Nanobody variants against a DUF1805 domain-containing protein

The site on this DUF1805 domain-containing protein from Desulfurococcaceae poses a mixed chemical problem. An exposed strand offers backbone hydrogen bonds and branched hydrophobic side chains, while the neighbouring helices set acidic residues beside further nonpolar surface. A binder has to cover the hydrophobic parts without leaving polar groups buried and unpaired. All structures and outcomes described here are computed predictions, and none has been measured.

Target sequence: MESSELVRVKKIVVGGKTLTGIEVSLPNSPPAVILIGEKGFAMCGLLDIQAAERLGVAAVKVSGVRSVEDMLGKEISDATVKAREQGLLKGVKLVEVVDKL

Starting nanobody: EVQLVESGGGLVQPGGSLRLSCAASGFTISDYYMSWVRQAPGKGLEWIGEILTNGVTIYNPSLKSLVTISRDNSKNTLYLQMNSLRAEDTATYYCTANPEIYIYDAEGAEYWGQGTTVTVSS

Modelled complex:
Amino acid sequence: MESSELVRVKKIVVGGKTLTGIEVSLPNSPPAVILIGEKGFAMCGLLDIQAAERLGVAAVKVSGVRSVEDMLGKEISDATVKAREQGLLKGVKLVEVVDKL
Amino acid sequence: EVQLVESGGGLVQPGGSLRLSCAASGFTISDYYMSWVRQAPGKGLEWIGEILTNGVTIYNPSLKSLVTISRDNSKNTLYLQMNSLRAEDTATYYCTANPEIYIYDAEGAEYWGQGTTVTVSS
């Protein structure tokens, strides 16, 4: 019971595709939030996008989020080169390009 | 028992505005992902937009400037405001509810209302 409350998994359906949202409860902090697509992922402000850049993966950051729903409604604040090549651009509201993850 | 009842449809002139309502019962509207979908005569379903549980709204890009989705949690009611209506907006409009997020997916909803018909004609 409590372990399932520590990790919440949310299903997002976009144009027939399924993406996975993960929220991990943390002490004295907003949850860690990740949205996982087929080709890339979106991270909350707690994760290190420079590490994702060094790995050459498609990743975007959306800062100031408390949930997957928050993440979808806010703008991309940073993006790896691979993510930008896929059309995941800084300043764009994530939900408008979520099908590109 | 989950029920969705749309209202507010009718005849409106081109350029006019209309607000549709969807009264929900059997659940708390803010716990669900609520959407509007429409079907023009002889056409397929078209997803209009969705309001997420936290109040974030998402719209079909082709309709984004013409519609606004809102809700009143105290009345357990979802709304669709439509402006600058055109003949091609003639359709049956459906309210939907889903425990999961459905984006740009007109057919995926778990619960559907019976629809309210909007006719845009001079």

Numbering is sequential along each chain and follows no antibody scheme. In the starting model, the binder's CDR3 runs along target residues Lys11 to Gly15, with backbone hydrogen bonds from Ile101 and Ile103. Binder Tyr33 in CDR1 and Leu52 and Asn54 in CDR2 gather around target Glu69, while binder Val56 and Ile58 meet target Gly73 and Val95, respectively. Salt bridges join binder Glu100 to target Lys11 and binder framework Lys64 to target Glu96. All mutations are in the binder.

1. D105S changes a CDR3 aspartate that only grazes target Val13 and Gly16. The variant is predicted to bind better and becomes the parent sequence, on which further mutations are made. Ser105 holds no lasting contact, but binder Tyr104 now rests against target Val14, and binder Ile103 loses its backbone hydrogen bond to target Gly15. Removing an unpaired charge from the edge of a nonpolar surface may lower the cost of shedding water.

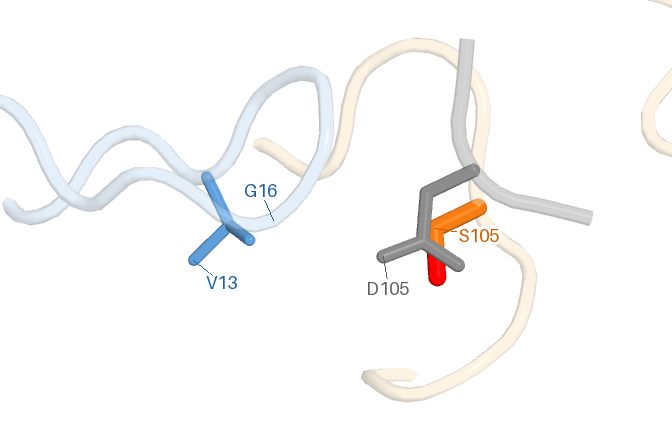
D105S near target Val13 and Gly16, with the old side chain in gray, the new one in orange and target residues in blue. Only one of the repeated predictions is pictured each time, with dashes for its possible hydrogen bonds; the description keeps to bonds found in a majority of the models.

2. Y102I+Y104G replaces the CDR3 tyrosines that lie against target Val13 and Val14, respectively. The pair is predicted to be tolerated, scoring about level with the parent sequence, and is not carried forward. Ile102 keeps the Val13 contact, whereas Gly104 has no stable partner. The salt bridge from binder Glu100 to target Lys11 shows up again, and that from binder Lys64 to target Glu96 disappears. An aliphatic side chain seems sufficient at 102, although opposing effects could be cancelling.

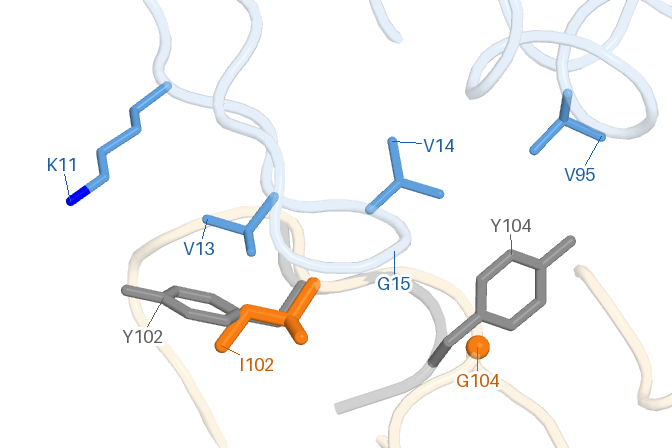
Y102I+Y104G with target Lys11, Val13, Val14, Gly15 and Val95.

3. V56K+I101D alters Val56, which covers target Gly73, and Ile101, which contacts target Ile12 and pairs with the backbone of Val13. This variant scores far below the parent sequence and has no reliably modelled binding position. Both mutations put charge at nonpolar contacts, a plausible cause, but their shares cannot be separated.

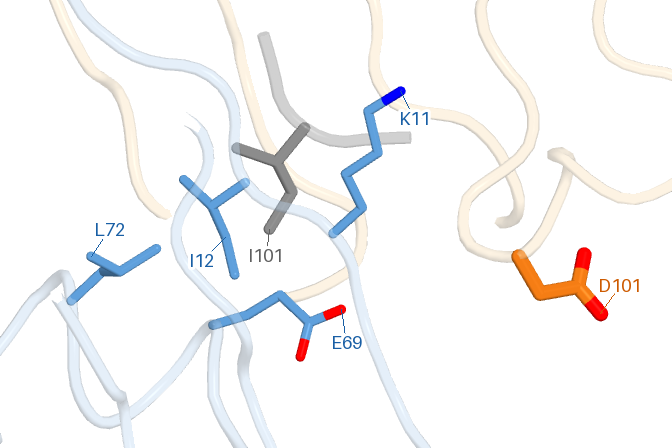
I101D, laid onto the parent's pose, with target Lys11, Ile12, Glu69 and Leu72.

4. Y33T+I58N+Y104N reaches into every CDR. Tyr33 lies against target Glu69 and hydrogen-bonds to it, Ile58 touches target Val95, and Tyr104 touches target Val14. The combination is predicted to be severely damaging, and the arrangement of the complex becomes uncertain. The smaller polar side chains probably give up too much packing surface.

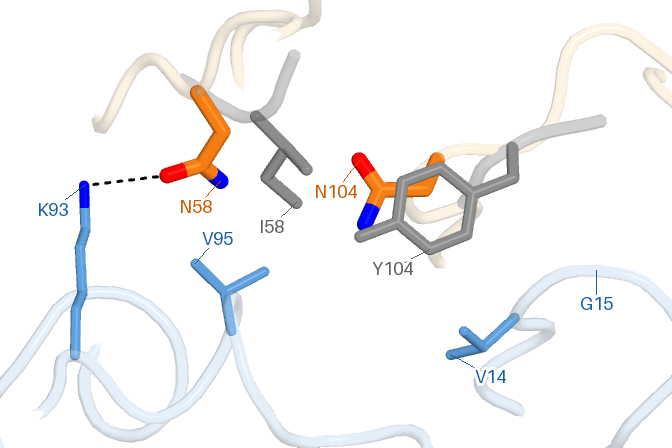
I58N and Y104N with target Val14, Gly15, Lys93 and Val95.

5. Y33R exchanges only the tyrosine that hydrogen-bonds to target Glu69. The variant is expected to be a much weaker binder, with no dependable placement on the target. Arginine could in principle pair with the glutamate, so opposite charge appears to be insufficient here. Tyrosine's rigid ring may supply packing and position a hydrogen-bond donor in a way that a flexible chain cannot.

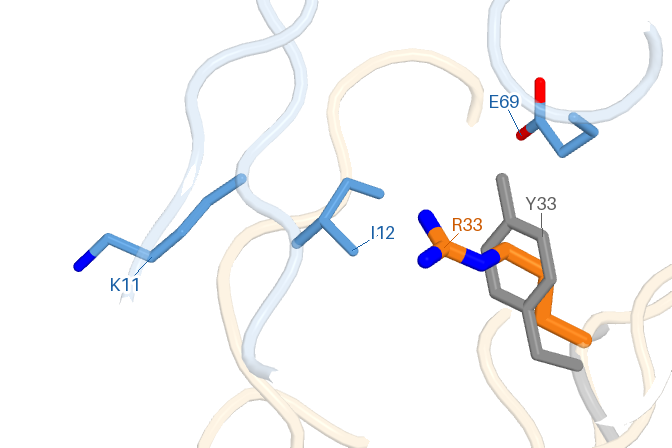
Y33R with target Lys11, Ile12 and Glu69.

6. T53N+N54M changes neighbours in CDR2, where Thr53 brushes target Glu69 and Asn54 sits against it. The variant is predicted to bind worse. Asn53 remains marginal, and Met54 leaves Glu69 for a faint contact with target Ser67. Binder Ile103 picks up target Leu72 and Val95, and binder Glu100 bridges to target Lys11, but these gains do not compensate. Losing a polar neighbour of Glu69 may be the cost.

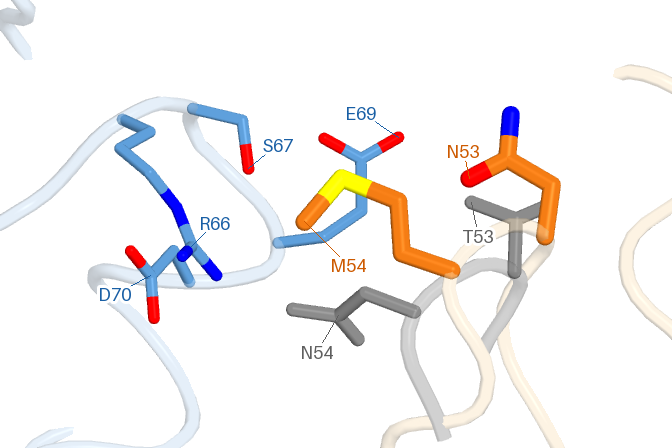
T53N+N54M with target Arg66, Ser67, Glu69 and Asp70.

7. Y33W+T53I replaces the hydrogen-bonding partner of target Glu69 and the threonine at that glutamate's fringe. The result scores far below the parent sequence, and no convincing complex emerges. Tryptophan is aromatic but bulkier and lacks the hydroxyl, which could spoil the fit, though Ile53 may also contribute.

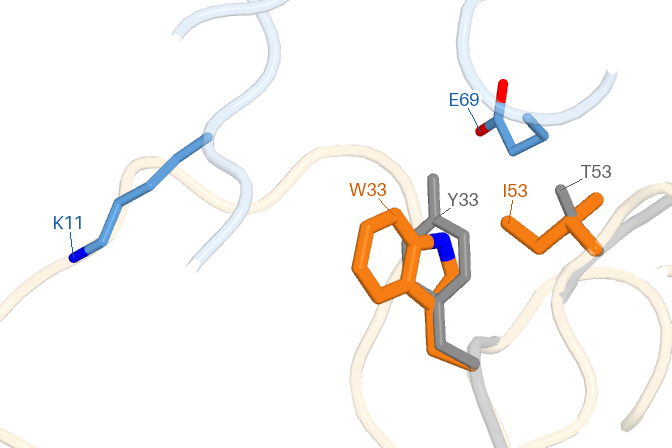
Y33W+T53I, superposed on the parent's pose, with target Lys11 and Glu69.

8. L52F puts an aromatic ring in place of the CDR2 leucine that contacts target Glu69. The mutation is predicted to be highly damaging and leaves the binding geometry unresolved. In this parent sequence, the surrounding residues may be unable to accommodate the larger, stiffer side chain.

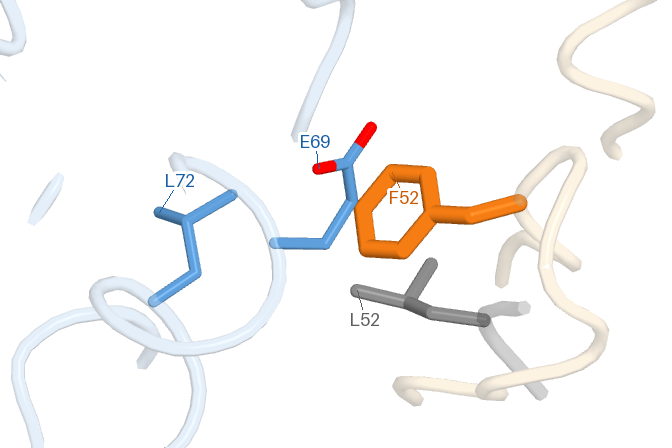
L52F with target Glu69 and Leu72.

9. G108A adds a methyl group at a CDR3 position with no persistent target contact. The variant probably scores below the parent sequence and is set aside. Ala108 also stays off the target, while binder Glu100 bridges to target Lys11 and binder Ile103 regains its backbone bond to target Gly15. These contacts do not explain a decline; the loop may benefit from glycine's backbone freedom.

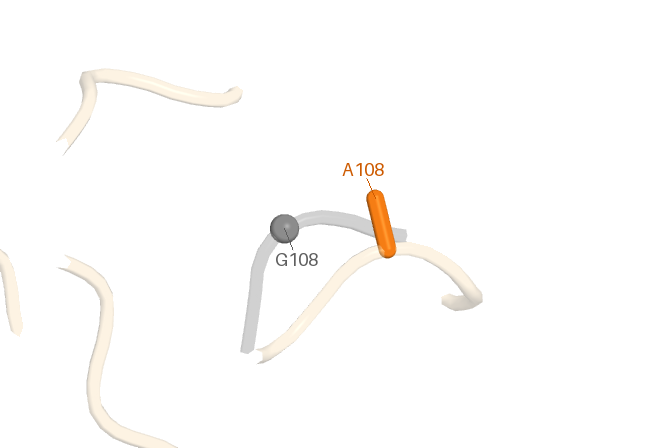
G108A, with no target residue near enough to be drawn.

10. I58V+Y102V trims Ile58, which touches target Val95, and Tyr102, which touches target Val13. The variant is expected to be a stronger binder and becomes the parent sequence, retaining D105S. Both valines keep the old contacts. In the binder's CDR3, Ile103 recovers its backbone bond to target Gly15, Tyr104 hydrogen-bonds to the backbone of target Val95, and Ser105 settles against Gly15. Valine favors strand conformations, and smaller side chains may allow closer seating, but neither mutation can be credited alone.

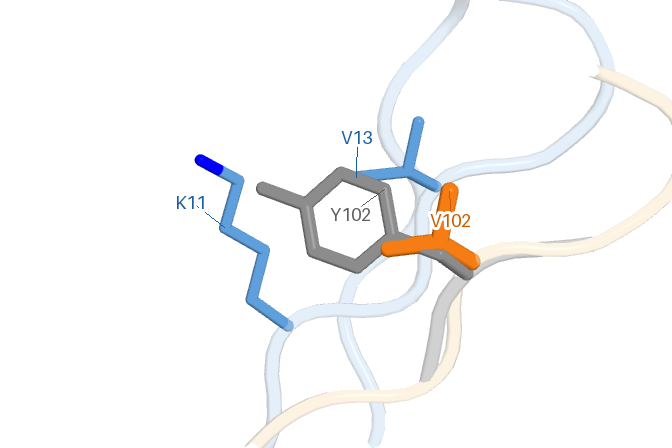
Y102V with target Lys11 and Val13.

11. I29F+L52F introduces phenylalanine at Ile29, a CDR1 residue without a regular target partner, and at Leu52, beside target Glu69. The variant is predicted to bind far worse and cannot be placed with confidence. This resembles L52F alone, so the effect of Phe29 remains unknown.

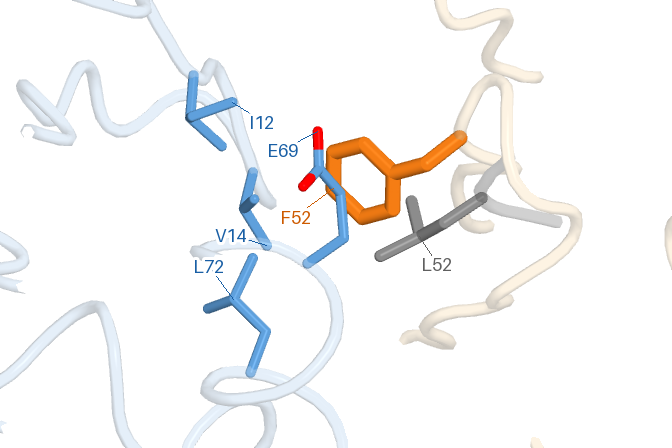
L52F with target Ile12, Val14, Glu69 and Leu72.

12. Y33K substitutes lysine for the tyrosine that rests on and hydrogen-bonds to target Glu69. It scores far below the parent sequence, with no well-defined complex. Together with Y33R, this suggests that a flexible cation cannot stand in for the ring and hydroxyl.

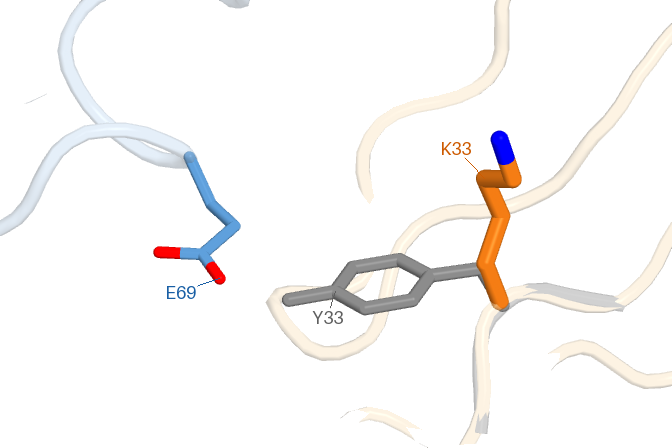
Y33K, laid onto the parent's pose, with target Glu69.

13. I29F+L52F+G108A changes the leucine against target Glu69 along with Ile29 and Gly108, neither of which steadily touches the target. A much weaker binder is expected, and its orientation is uncertain. Adding Ala108 evidently does not rescue the pair from variant 11.

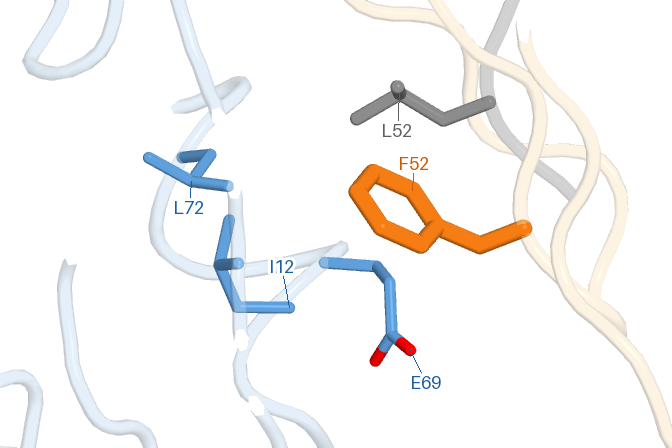
L52F with target Ile12, Glu69 and Leu72.

14. T57E+S105N alters Thr57 in CDR2, which skims target Lys93, and Ser105, which lies against target Gly15. The pair is predicted to be strongly damaging and yields no trustworthy binding mode. Any attraction between Glu57 and the lysine seems insufficient. Asn105 might crowd the target's glycine loop, but either mutation could be responsible.

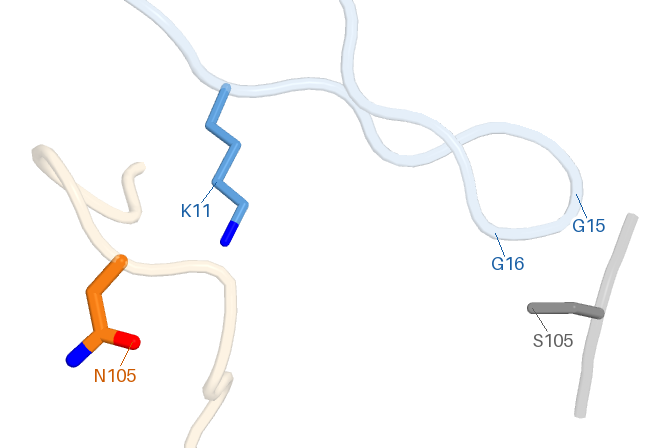
S105N, superposed on the parent's pose, with target Lys11, Gly15 and Gly16.

15. L52F+A106P+E110K changes the leucine against target Glu69 along with Ala106 and Glu110 in CDR3, neither of which steadily touches the target. The variant scores above the parent sequence and replaces it. Phe52 keeps the Glu69 contact and extends to target Leu72, while Pro106 and Lys110 make no lasting contact. Since the earlier Phe52 variants all scored far lower, the ring's value appears to depend on its context. Proline may restrict the loop's shape, and the charge reversal may suit the acidic helices, but the contacts do not establish either explanation.

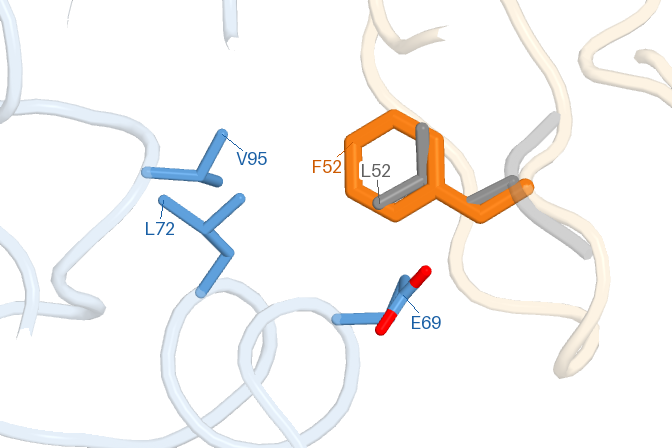
L52F with target Glu69, Leu72 and Val95.

16. Y104G removes the side chain that covers target Val14 and hydrogen-bonds to the backbone of target Val95. The variant is predicted to bind worse. Gly104 loses touch with the target, binder Val56 leaves target Gly73, and binder Ile103 loses its bond to target Gly15. New contacts from binder Ile101 to target Glu69 and Leu72, and from Ile103 to Val95, suggest a shifted interface. The same mutation may have been tolerated in variant 2 because Tyr104 then had no hydrogen bond to lose, or because Y102I offset it.

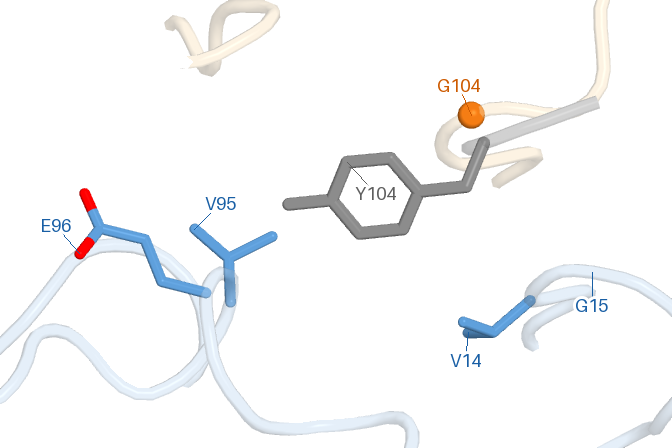
Y104G with target Val14, Gly15, Val95 and Glu96.

17. N54D+V58F+V102I changes the residues touching target Glu69, Val95 and Val13, respectively. The variant scores far below the parent sequence, and the model gives it no settled position. Asp54 could repel Glu69, and Phe58 could overfill a space that accepts valine or isoleucine. Ile102 is a less likely cause, given variant 2, but none is tested alone.

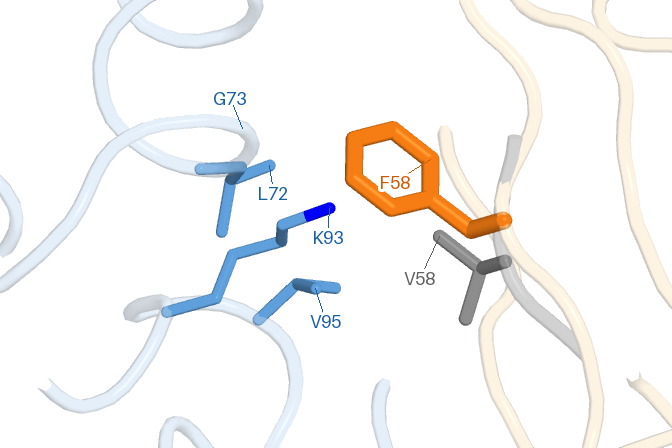
V58F with target Leu72, Gly73, Lys93 and Val95.

18. Y33K+F52W+T53K remodels the cluster around target Glu69, where Tyr33 hydrogen-bonds, Thr53 makes glancing contact and Phe52 spans across to target Leu72. The variant is predicted to bind far worse, with no credible docking geometry. Y33K was highly damaging by itself and could account for this, so little can be inferred about Trp52 or Lys53.

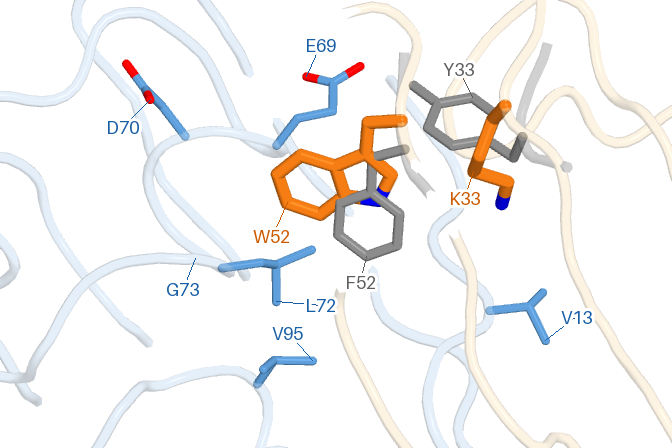
Y33K and F52W with target Val13, Glu69, Asp70, Leu72, Gly73 and Val95.

The best design overall is variant 15, which carries L52F+I58V+Y102V+D105S+A106P+E110K and is predicted to bind far better than the starting nanobody.

Final sequence: EVQLVESGGGLVQPGGSLRLSCAASGFTISDYYMSWVRQAPGKGLEWIGEIFTNGVTVYNPSLKSLVTISRDNSKNTLYLQMNSLRAEDTATYYCTANPEIVIYSPEGAKYWGQGTTVTVSS

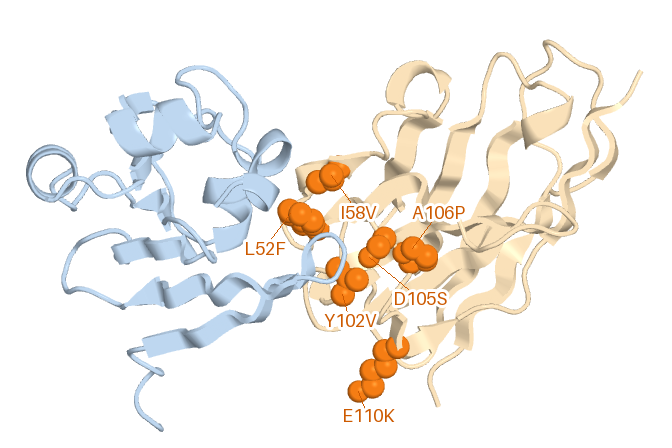
The whole final complex, with the target in pale blue, the binder in pale orange and side chains that differ from the start as orange spheres.

The predictions favor a binder whose CDR3 pairs with the target's exposed strand and covers its hydrophobic side chains. In the confidently modelled final complex, binder Ile101 and Ile103 supply the backbone hydrogen bonds and, with Val102, cover target Ile12, Val13 and Val14. Branched aliphatic residues suit this stretch. It is flanked by binder Glu100, paired with target Lys11, and binder Tyr104, which links target Val14 to the backbone of Val95.

On the helical side, the predictions favor tyrosine at binder position 33 and neutral, polar asparagine at 54 against target Glu69, with compact hydrophobic residues at 56 and 58 against target Gly73 and Val95. Phenylalanine at 52 reaches target Leu72 but is favored only in the variant that also brings Pro106 and Lys110. At binder position 105, serine is preferred to aspartate.

The clearest change to avoid is trading Tyr33 for a positive charge, even though it faces a glutamate. Stripping the side chain from Tyr104 is also disfavored in the final design. With less certainty, because the mutations come in combinations, the predictions argue against charge at binder positions 54, 56 and 101, and against polar or bulky residues at 58.